The target was an EF-hand domain-containing protein from Streptomyces, possibly a single domain of it: MADIVETAARKVFDRYDVDGDGQVTADEYRKVVAELEGSEITESQAQELIDSLDTNGDRQMSFEEFWAAMNG

The starting design was a 90-residue minibinder: SNKKYKRIKVILKLKNGNEESFYINLEGKTLDEIRDEVIKNLDNIFPPSGGIPILKVKIILEGFEDEDEYLLDVLEMIMHILMYYFLKYQ

Predicted structure:
Amino acid sequence: MADIVETAARKVFDRYDVDGDGQVTADEYRKVVAELEGSEITESQAQELIDSLDTNGDRQMSFEEFWAAMNG
Amino acid sequence: SNKKYKRIKVILKLKNGNEESFYINLEGKTLDEIRDEVIKNLDNIFPPSGGIPILKVKIILEGFEDEDEYLLDVLEMIMHILMYYFLKYQ
Repeated sequence: MADIVETAARKVFDRYDVDGDGQVTADEYRKVVAELEGSEITESQAQELIDSLDTNGDRQMSFEEFWAAMNG
Repeated sequence: SNKKYKRIKVILKLKNGNEESFYINLEGKTLDEIRDEVIKNLDNIFPPSGGIPILKVKIILEGFEDEDEYLLDVLEMIMHILMYYFLKYQ
């Protein structure tokens, strides 16, 4: 019963989880922005966005946090 | 199983309570054409400034009987683009 949509989301998430630890940091998110927009945001701006999604207080974005936002 | 249209519906619930949706028909399109169409729809929803943050996203697959690598490639592309818009307008 694996959802192909969830599989796609996980593959995208894994692309930016360079360490493979299941967490995306502010620095990894900055890479997403640079790749898609061609400009950089500050580490402070990236951290604020990650913190807004962080539910367990570790200041990182897990797949579960990302997927919870992407799957209503 | 000769479905006329294979399409992906994207539903966005925005923080202000609005719900926006669009769909992408995959029949007869290249990946580049699909990418351009997804971005065009999202740019209509999210202006260069003042975009309202996404609260939730829902993806609905219509007309697909098999899950194949092409569908997965399309979904990865859509998710990559959605991740960008999701995070840009926080």

The site was a largely hydrophobic surface formed by the target's helices. The binder's second helix lay across it, from the target's Ile4, Val5 and Ala8, past Val12 and Tyr16, to Tyr29, Leu53 and Phe66. The binder's third strand ran beside the target's C-terminal residues, Ala68 to Gly72. Nothing here was measured experimentally; both the structures and the effects on binding are computational predictions.

The binder with L82Y was predicted to match the starting design, which remained the current lead. Leu82 had only grazed the target's Met70, whereas tyrosine rested against Met70 and Phe66. Elsewhere, the binder's Glu76 lost its salt bridge to Lys11 and its His80 left Val12, perhaps cancelling any gain.

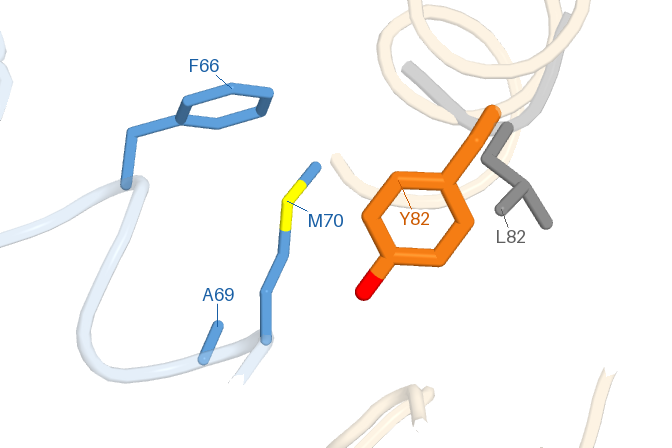
L82Y near the target's Phe66, Ala69 and Met70, with the old side chain gray, the new one orange and target residues blue. In every panel, a dashed line is a polar contact in that particular model; the text follows the consensus of the predictions, so the two can differ.

E67D came out as probably indistinguishable from the current lead and was not kept. The shorter acid sat closer against the target's Ile4, while the binder's Glu76 again lost its salt bridge. This loop position seemed indifferent to the length of its acid.

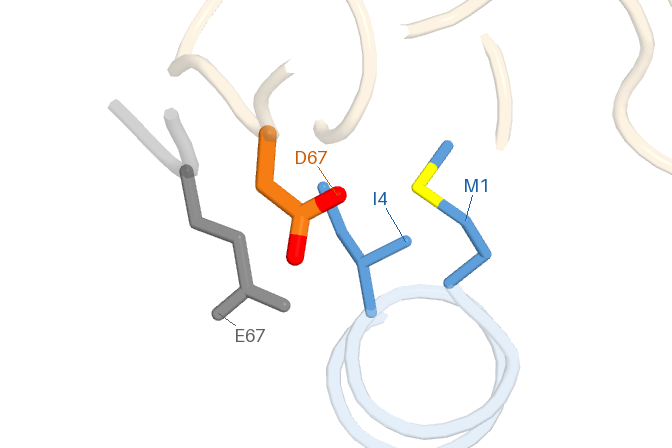
E67D beside the target's Met1 and Ile4.

L55I with M79V left predicted binding unchanged, so neither was adopted. Either side chain at strand position 55 merely brushed the target's Ala69. Valine at 79 kept methionine's contact with the target's Ala9 and exchanged Ala8 for Val12 and Phe66, apparently an even trade.

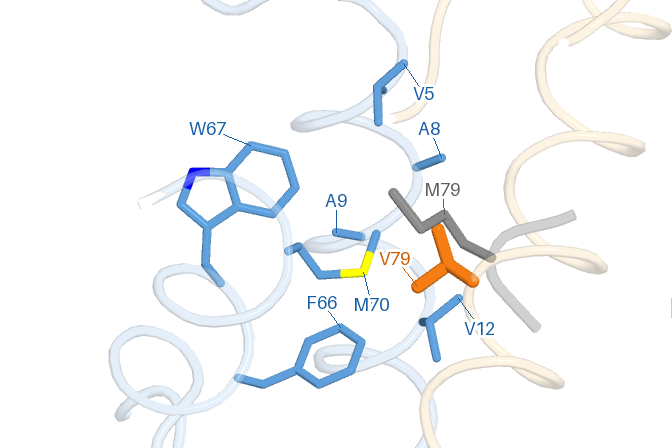
M79V among the target's Val5, Ala8, Ala9, Val12 and Phe66.

When H80I and M83F were made together, predicted binding went up, and this variant became the current lead. Met83 had reached only the target's Phe66, but phenylalanine also met Tyr16, Tyr29, Leu53, Met61 and Met70. Ile80 stayed against the target's Val12 and Leu36, giving up histidine's contact and hydrogen bond with Tyr16. The binder's Tyr84 and Lys88 also lost their polar links to Glu37. Filling a hydrophobic pocket plausibly outweighed these losses, although neither replacement was tested alone.

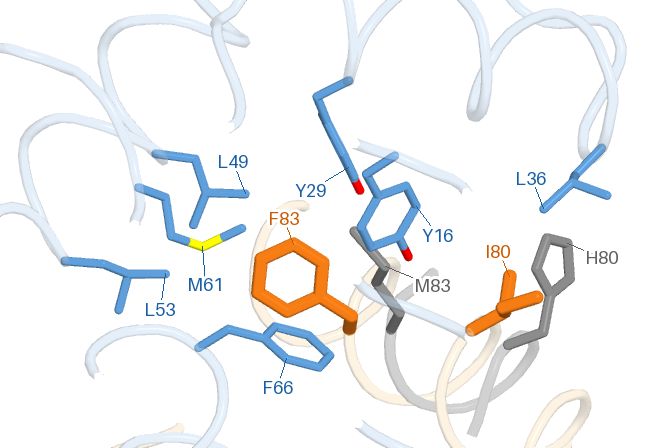
M83F and H80I with the target's Tyr16, Tyr29, Leu36, Leu53, Met61 and Phe66.

The binder with L72H was predicted to underperform the current lead. Leucine had covered the target's Ile4, Thr7, Ala8 and Lys11, and histidine retained only Ile4. A flat, polar ring was probably a poor substitute for an aliphatic side chain against this helix.

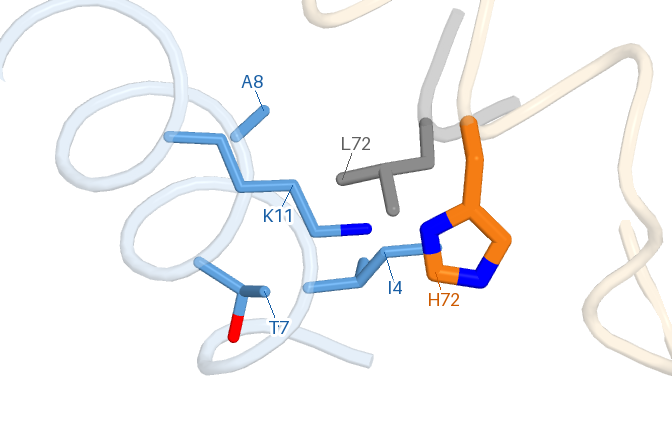
L72H facing the target's Ile4, Thr7, Ala8 and Lys11.

The pairing of E76D and L82E was flagged as probably looser than the current lead. Asp76 formed a salt bridge with the target's Arg15 and kept Val12, but no longer lay along Ala8 and Lys11. Glu82 largely withdrew from the target's Met70, an unsuitable neighbor for a charge. The new ion pair apparently did not repay the lost packing.

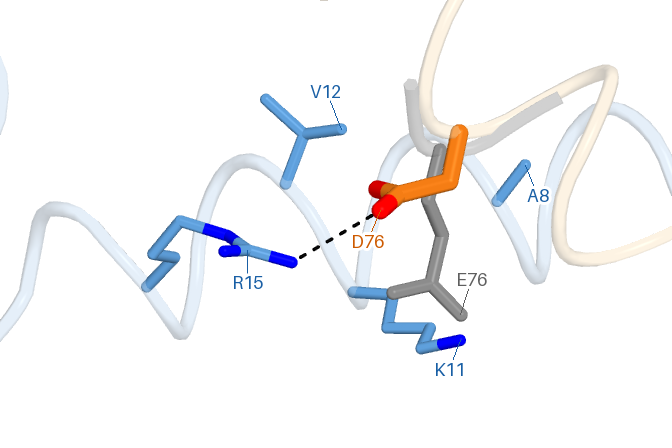
E76D with the target's Ala8, Lys11, Val12 and Arg15.

F86M strengthened predicted binding by a large margin and was carried into the current lead. Phenylalanine had leaned on the target's Leu53 and Ala69, yet methionine only skimmed Leu49, Ala69 and Met70, so local contacts did not explain the gain. Elsewhere, the binder's Leu61 and Phe64 reached the target's Met1, and its Tyr84 hydrogen-bonded to Ser39. A flexible side chain may have let the whole binder seat better.

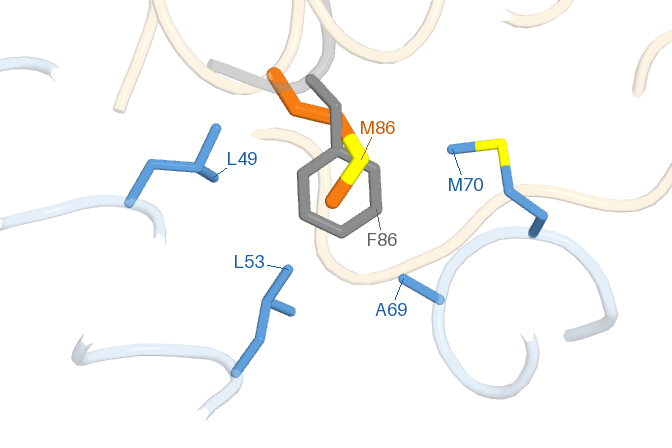
F86M near the target's Leu49, Leu53, Ala69 and Met70.

With D68N and F83Q, predicted binding went down sharply. Loop position 68 stayed at the fringe of the target's Ile4. Gln83 hydrogen-bonded to the target's Tyr29 and still met Phe66, but abandoned Tyr16, Leu49, Leu53, Met61 and Met70. A polar amide in an underfilled hydrophobic pocket was the likelier cause.

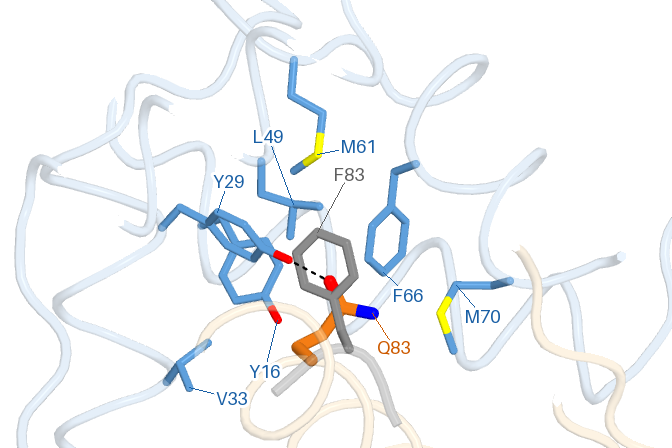
F83Q among the target's Tyr16, Tyr29, Leu49, Met61, Phe66 and Met70.

The binder carrying E67D and L72F was expected to bind less well than the current lead. Asp67 still touched the target's Ile4, and Phe72 had the same partners as leucine, so those contacts offered no explanation. Elsewhere, the binder's Leu75 left Val5 and its Lys58 lost a hydrogen bond to Asn71. Since E67D had been neutral earlier, I suspected the ring's bulk.

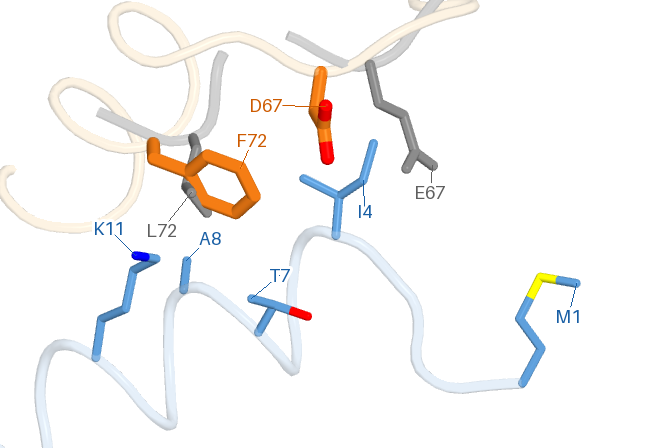
L72F and E67D along the target's Met1, Ile4, Thr7, Ala8 and Lys11.

I80Y registered as probably far looser than the current lead. Tyrosine kept isoleucine's contacts with the target's Val12, Arg15 and Leu36 and added Tyr16. However, the binder's Lys58 let go of Asn71 and Gly72, and its Phe64 left Met1. The large ring may have shifted the binder enough to loosen these distant contacts.

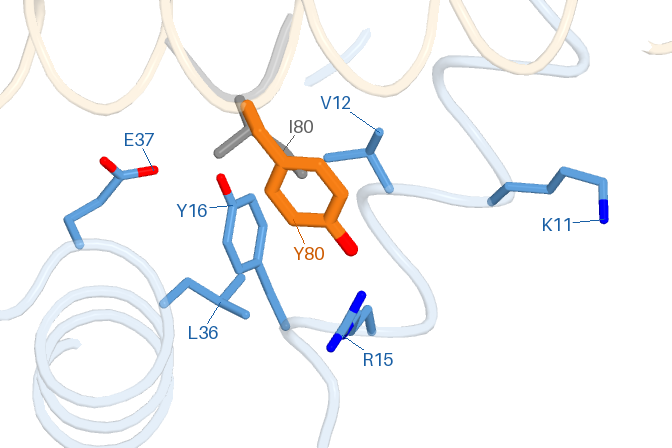
I80Y with the target's Val12, Arg15, Tyr16 and Leu36.

K13R with Q90N weakened predicted binding. Lys13, on the binder's first strand, had hydrogen-bonded to the backbone of the target's Gly72, while arginine found no lasting partner. Gln90 had hydrogen-bonded to the backbone of the target's Gln45 and Leu49 and rested against Glu48 and Leu49. Asparagine, one methylene shorter, seemed unable to reach well enough to hold those bonds.

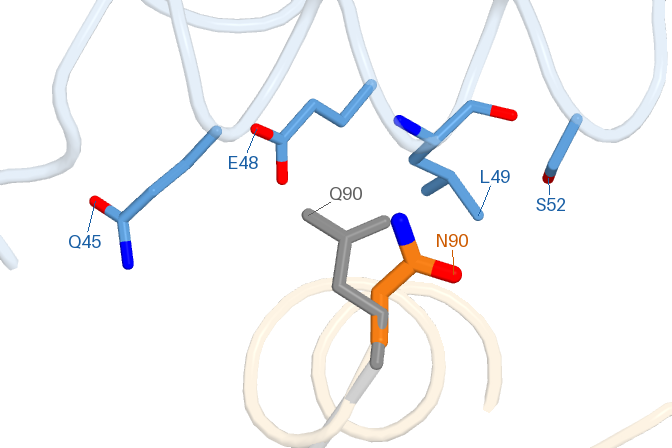
Q90N near the target's Gln45, Glu48, Leu49 and Ser52.

When Q90N was combined with L72I instead, predicted binding also went down. Asn90 again lacked the backbone hydrogen bonds, and Ile72 kept the target's Ile4 and Lys11 but lost Thr7 and Ala8. Branching next to the backbone may have fitted less well, though the two effects could not be separated.

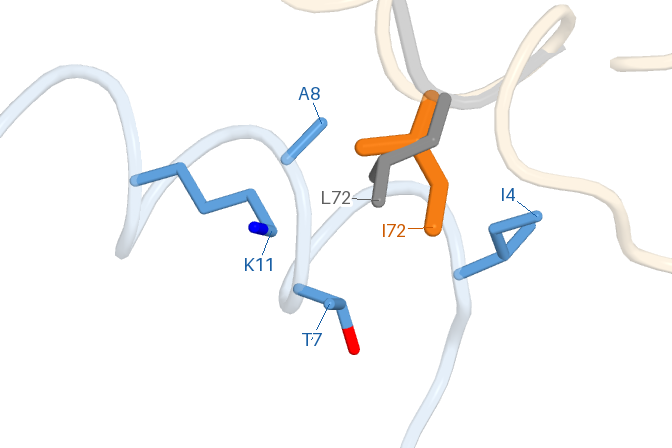
L72I facing the target's Ile4, Thr7, Ala8 and Lys11.

The binder with K58E and M79I was predicted to fall far short of the current lead. Glu58 lost lysine's hydrogen bond to the target's Asn71 and its contact with Gly72, and the binder's neighboring Val57 lost a backbone hydrogen bond to Gly72. An acid could be repelled by the target's terminal carboxylate. Ile79 exchanged the target's Val5 for Phe66; as valine had been tolerated there in an earlier background, the charge reversal was the stronger suspect.

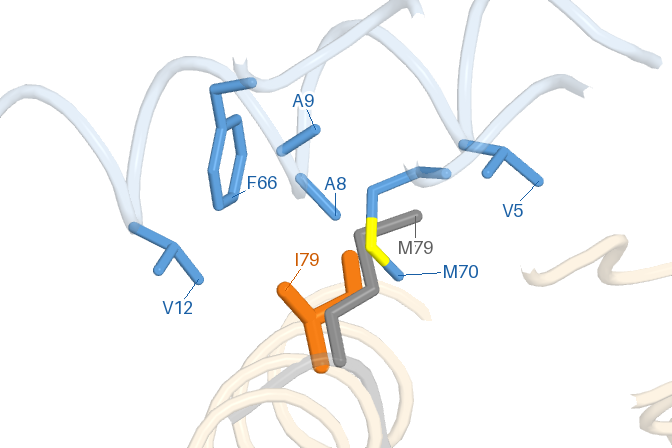
M79I among the target's Val5, Ala8, Ala9, Phe66 and Met70.

E67Q with F83K was flagged as probably much looser than the current lead. The complex could not be modelled reliably, leaving no new contacts to interpret. Replacing the ring that filled the target's hydrophobic pocket with a charged lysine seemed more damaging than neutralizing a loop acid beside the target's Ile4.

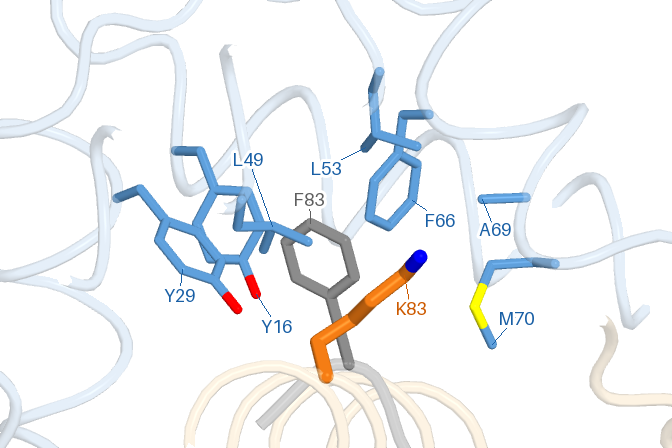
F83K with the target's Tyr16, Tyr29, Leu49, Leu53, Phe66 and Met70.

E76P with F83L greatly weakened predicted binding. Pro76 retained the target's Ala8 but lost Lys11 and Val12, and proline, lacking a backbone amide hydrogen, tends to distort helices. Leu83 reached only the target's Tyr29 and Phe66, suggesting that hydrophobicity without the ring's size did not fill the pocket. Either replacement could have been costly.

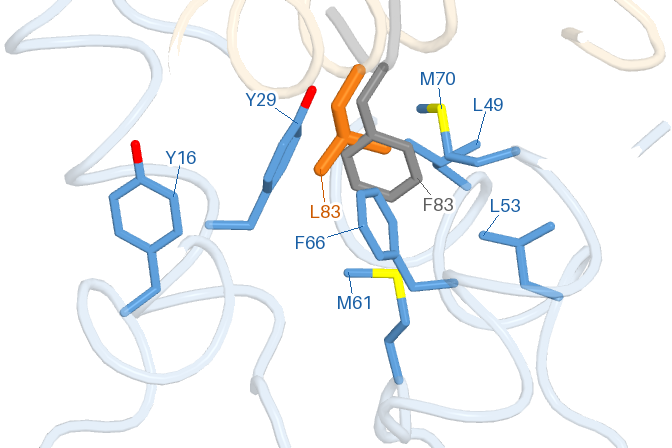
F83L among the target's Tyr16, Tyr29, Leu53, Met61, Phe66 and Met70.

With K13R and E67K, predicted binding stayed put, and the current lead was retained. Arg13 lost the hydrogen bond to the target's Gly72, and Lys67 moved off the target's Ile4. Both contacts therefore looked dispensable, which pointed to Q90N as the more likely cause of the earlier drop with K13R.

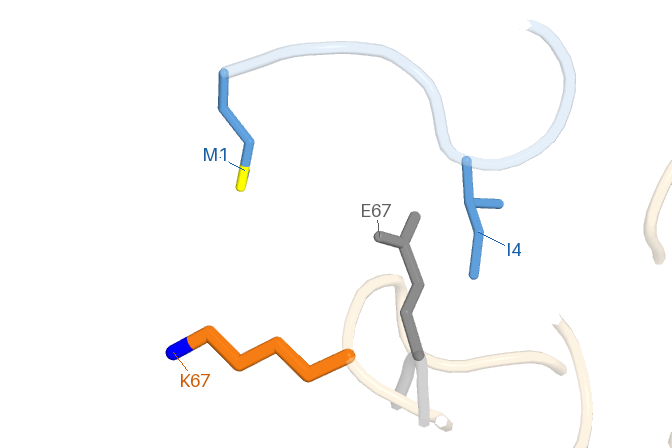
E67K beside the target's Met1 and Ile4.

The binder with I81L and L87V was predicted to outbind the current lead and took its place. Position 81 went from no persistent contact to a glancing one with the target's Glu37. Val87 kept leucine's contacts with the target's Tyr29, Ile41, Gln45 and Leu49, dropping Ala46, and the binder's Tyr84 gained Ile41. A smaller side chain may have let the helix settle closer, but the credit belonged to the pair.

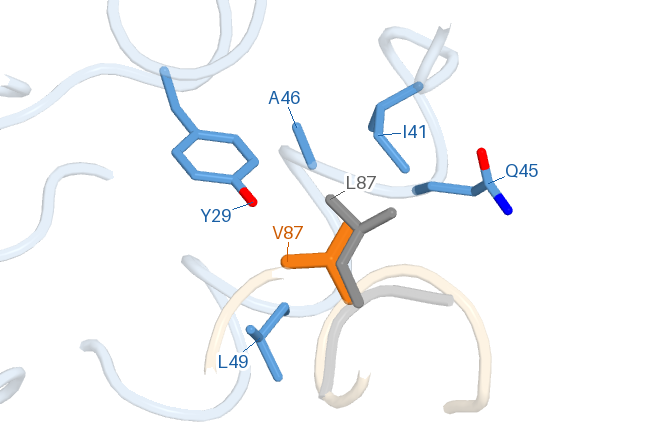
L87V among the target's Tyr29, Ile41, Gln45, Ala46 and Leu49.

V87F came out as probably far looser than the current lead. The ring kept only the target's Leu49, losing Tyr29, Ile41 and Gln45, and the binder's Tyr84 came away from Ile41. A recess that accepted leucine and valine was apparently too tight for phenylalanine.

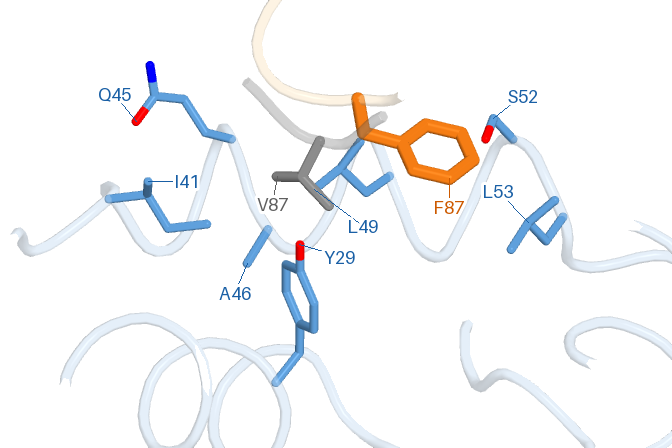
V87F with the target's Tyr29, Ile41, Gln45, Leu49 and Leu53.

K58E with L72V weakened predicted binding. Glu58 again gave up the hydrogen bond to the target's Asn71, and the shorter Val72 lost the target's Thr7. The binder's Gln90 also lost its hold on Gln45 and Glu48. Both replacements removed contacts, so neither could be singled out.

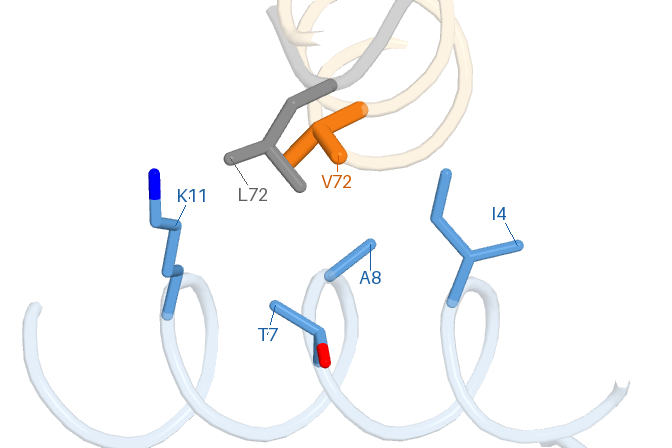
L72V facing the target's Ile4, Thr7, Ala8 and Lys11.

The best design overall carried H80I, I81L, M83F, F86M and L87V. It had a confidently modelled interface and was predicted to bind far better than the start: SNKKYKRIKVILKLKNGNEESFYINLEGKTLDEIRDEVIKNLDNIFPPSGGIPILKVKIILEGFEDEDEYLLDVLEMIMILLFYYMVKYQ

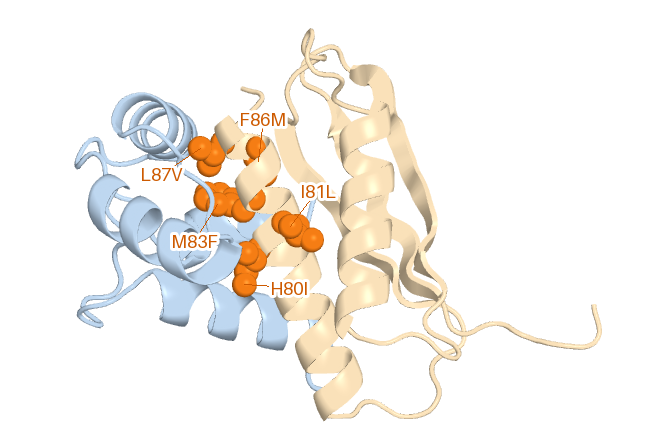
The final complex, with the target pale blue, the binder pale orange and the side chains that differ from the start as orange spheres.

For this target, the predictions favored a binder helix with hydrophobic side chains carefully matched in size. Position 83 wanted phenylalanine in the pocket lined by the target's Tyr29, Leu49, Leu53, Met61, Phe66 and Met70; variants with glutamine, lysine or leucine there did much worse, though each carried another replacement. Around it, the preference was for slimmer residues: isoleucine at 80 against the target's Val12, methionine at 86, and valine at 87 between the target's Tyr29, Ile41 and Leu49. Aromatic rings at those positions were best avoided, even when they added contacts.

Along the target's first helix, the models favored leucine at binder position 72 over every alternative tried, supported by Leu71, Leu75, Met79 and a full-length Glu76. At the edges, they favored keeping the binder's Val57 paired with the target's C-terminal backbone, Lys58 rather than an acid beside the target's Asn71, and Gln90 long enough to reach the backbone of the target's Gln45 and Leu49. Binder positions 13 and 67 appeared more forgiving, and new polar bonds did not appear to compensate for lost hydrophobic packing.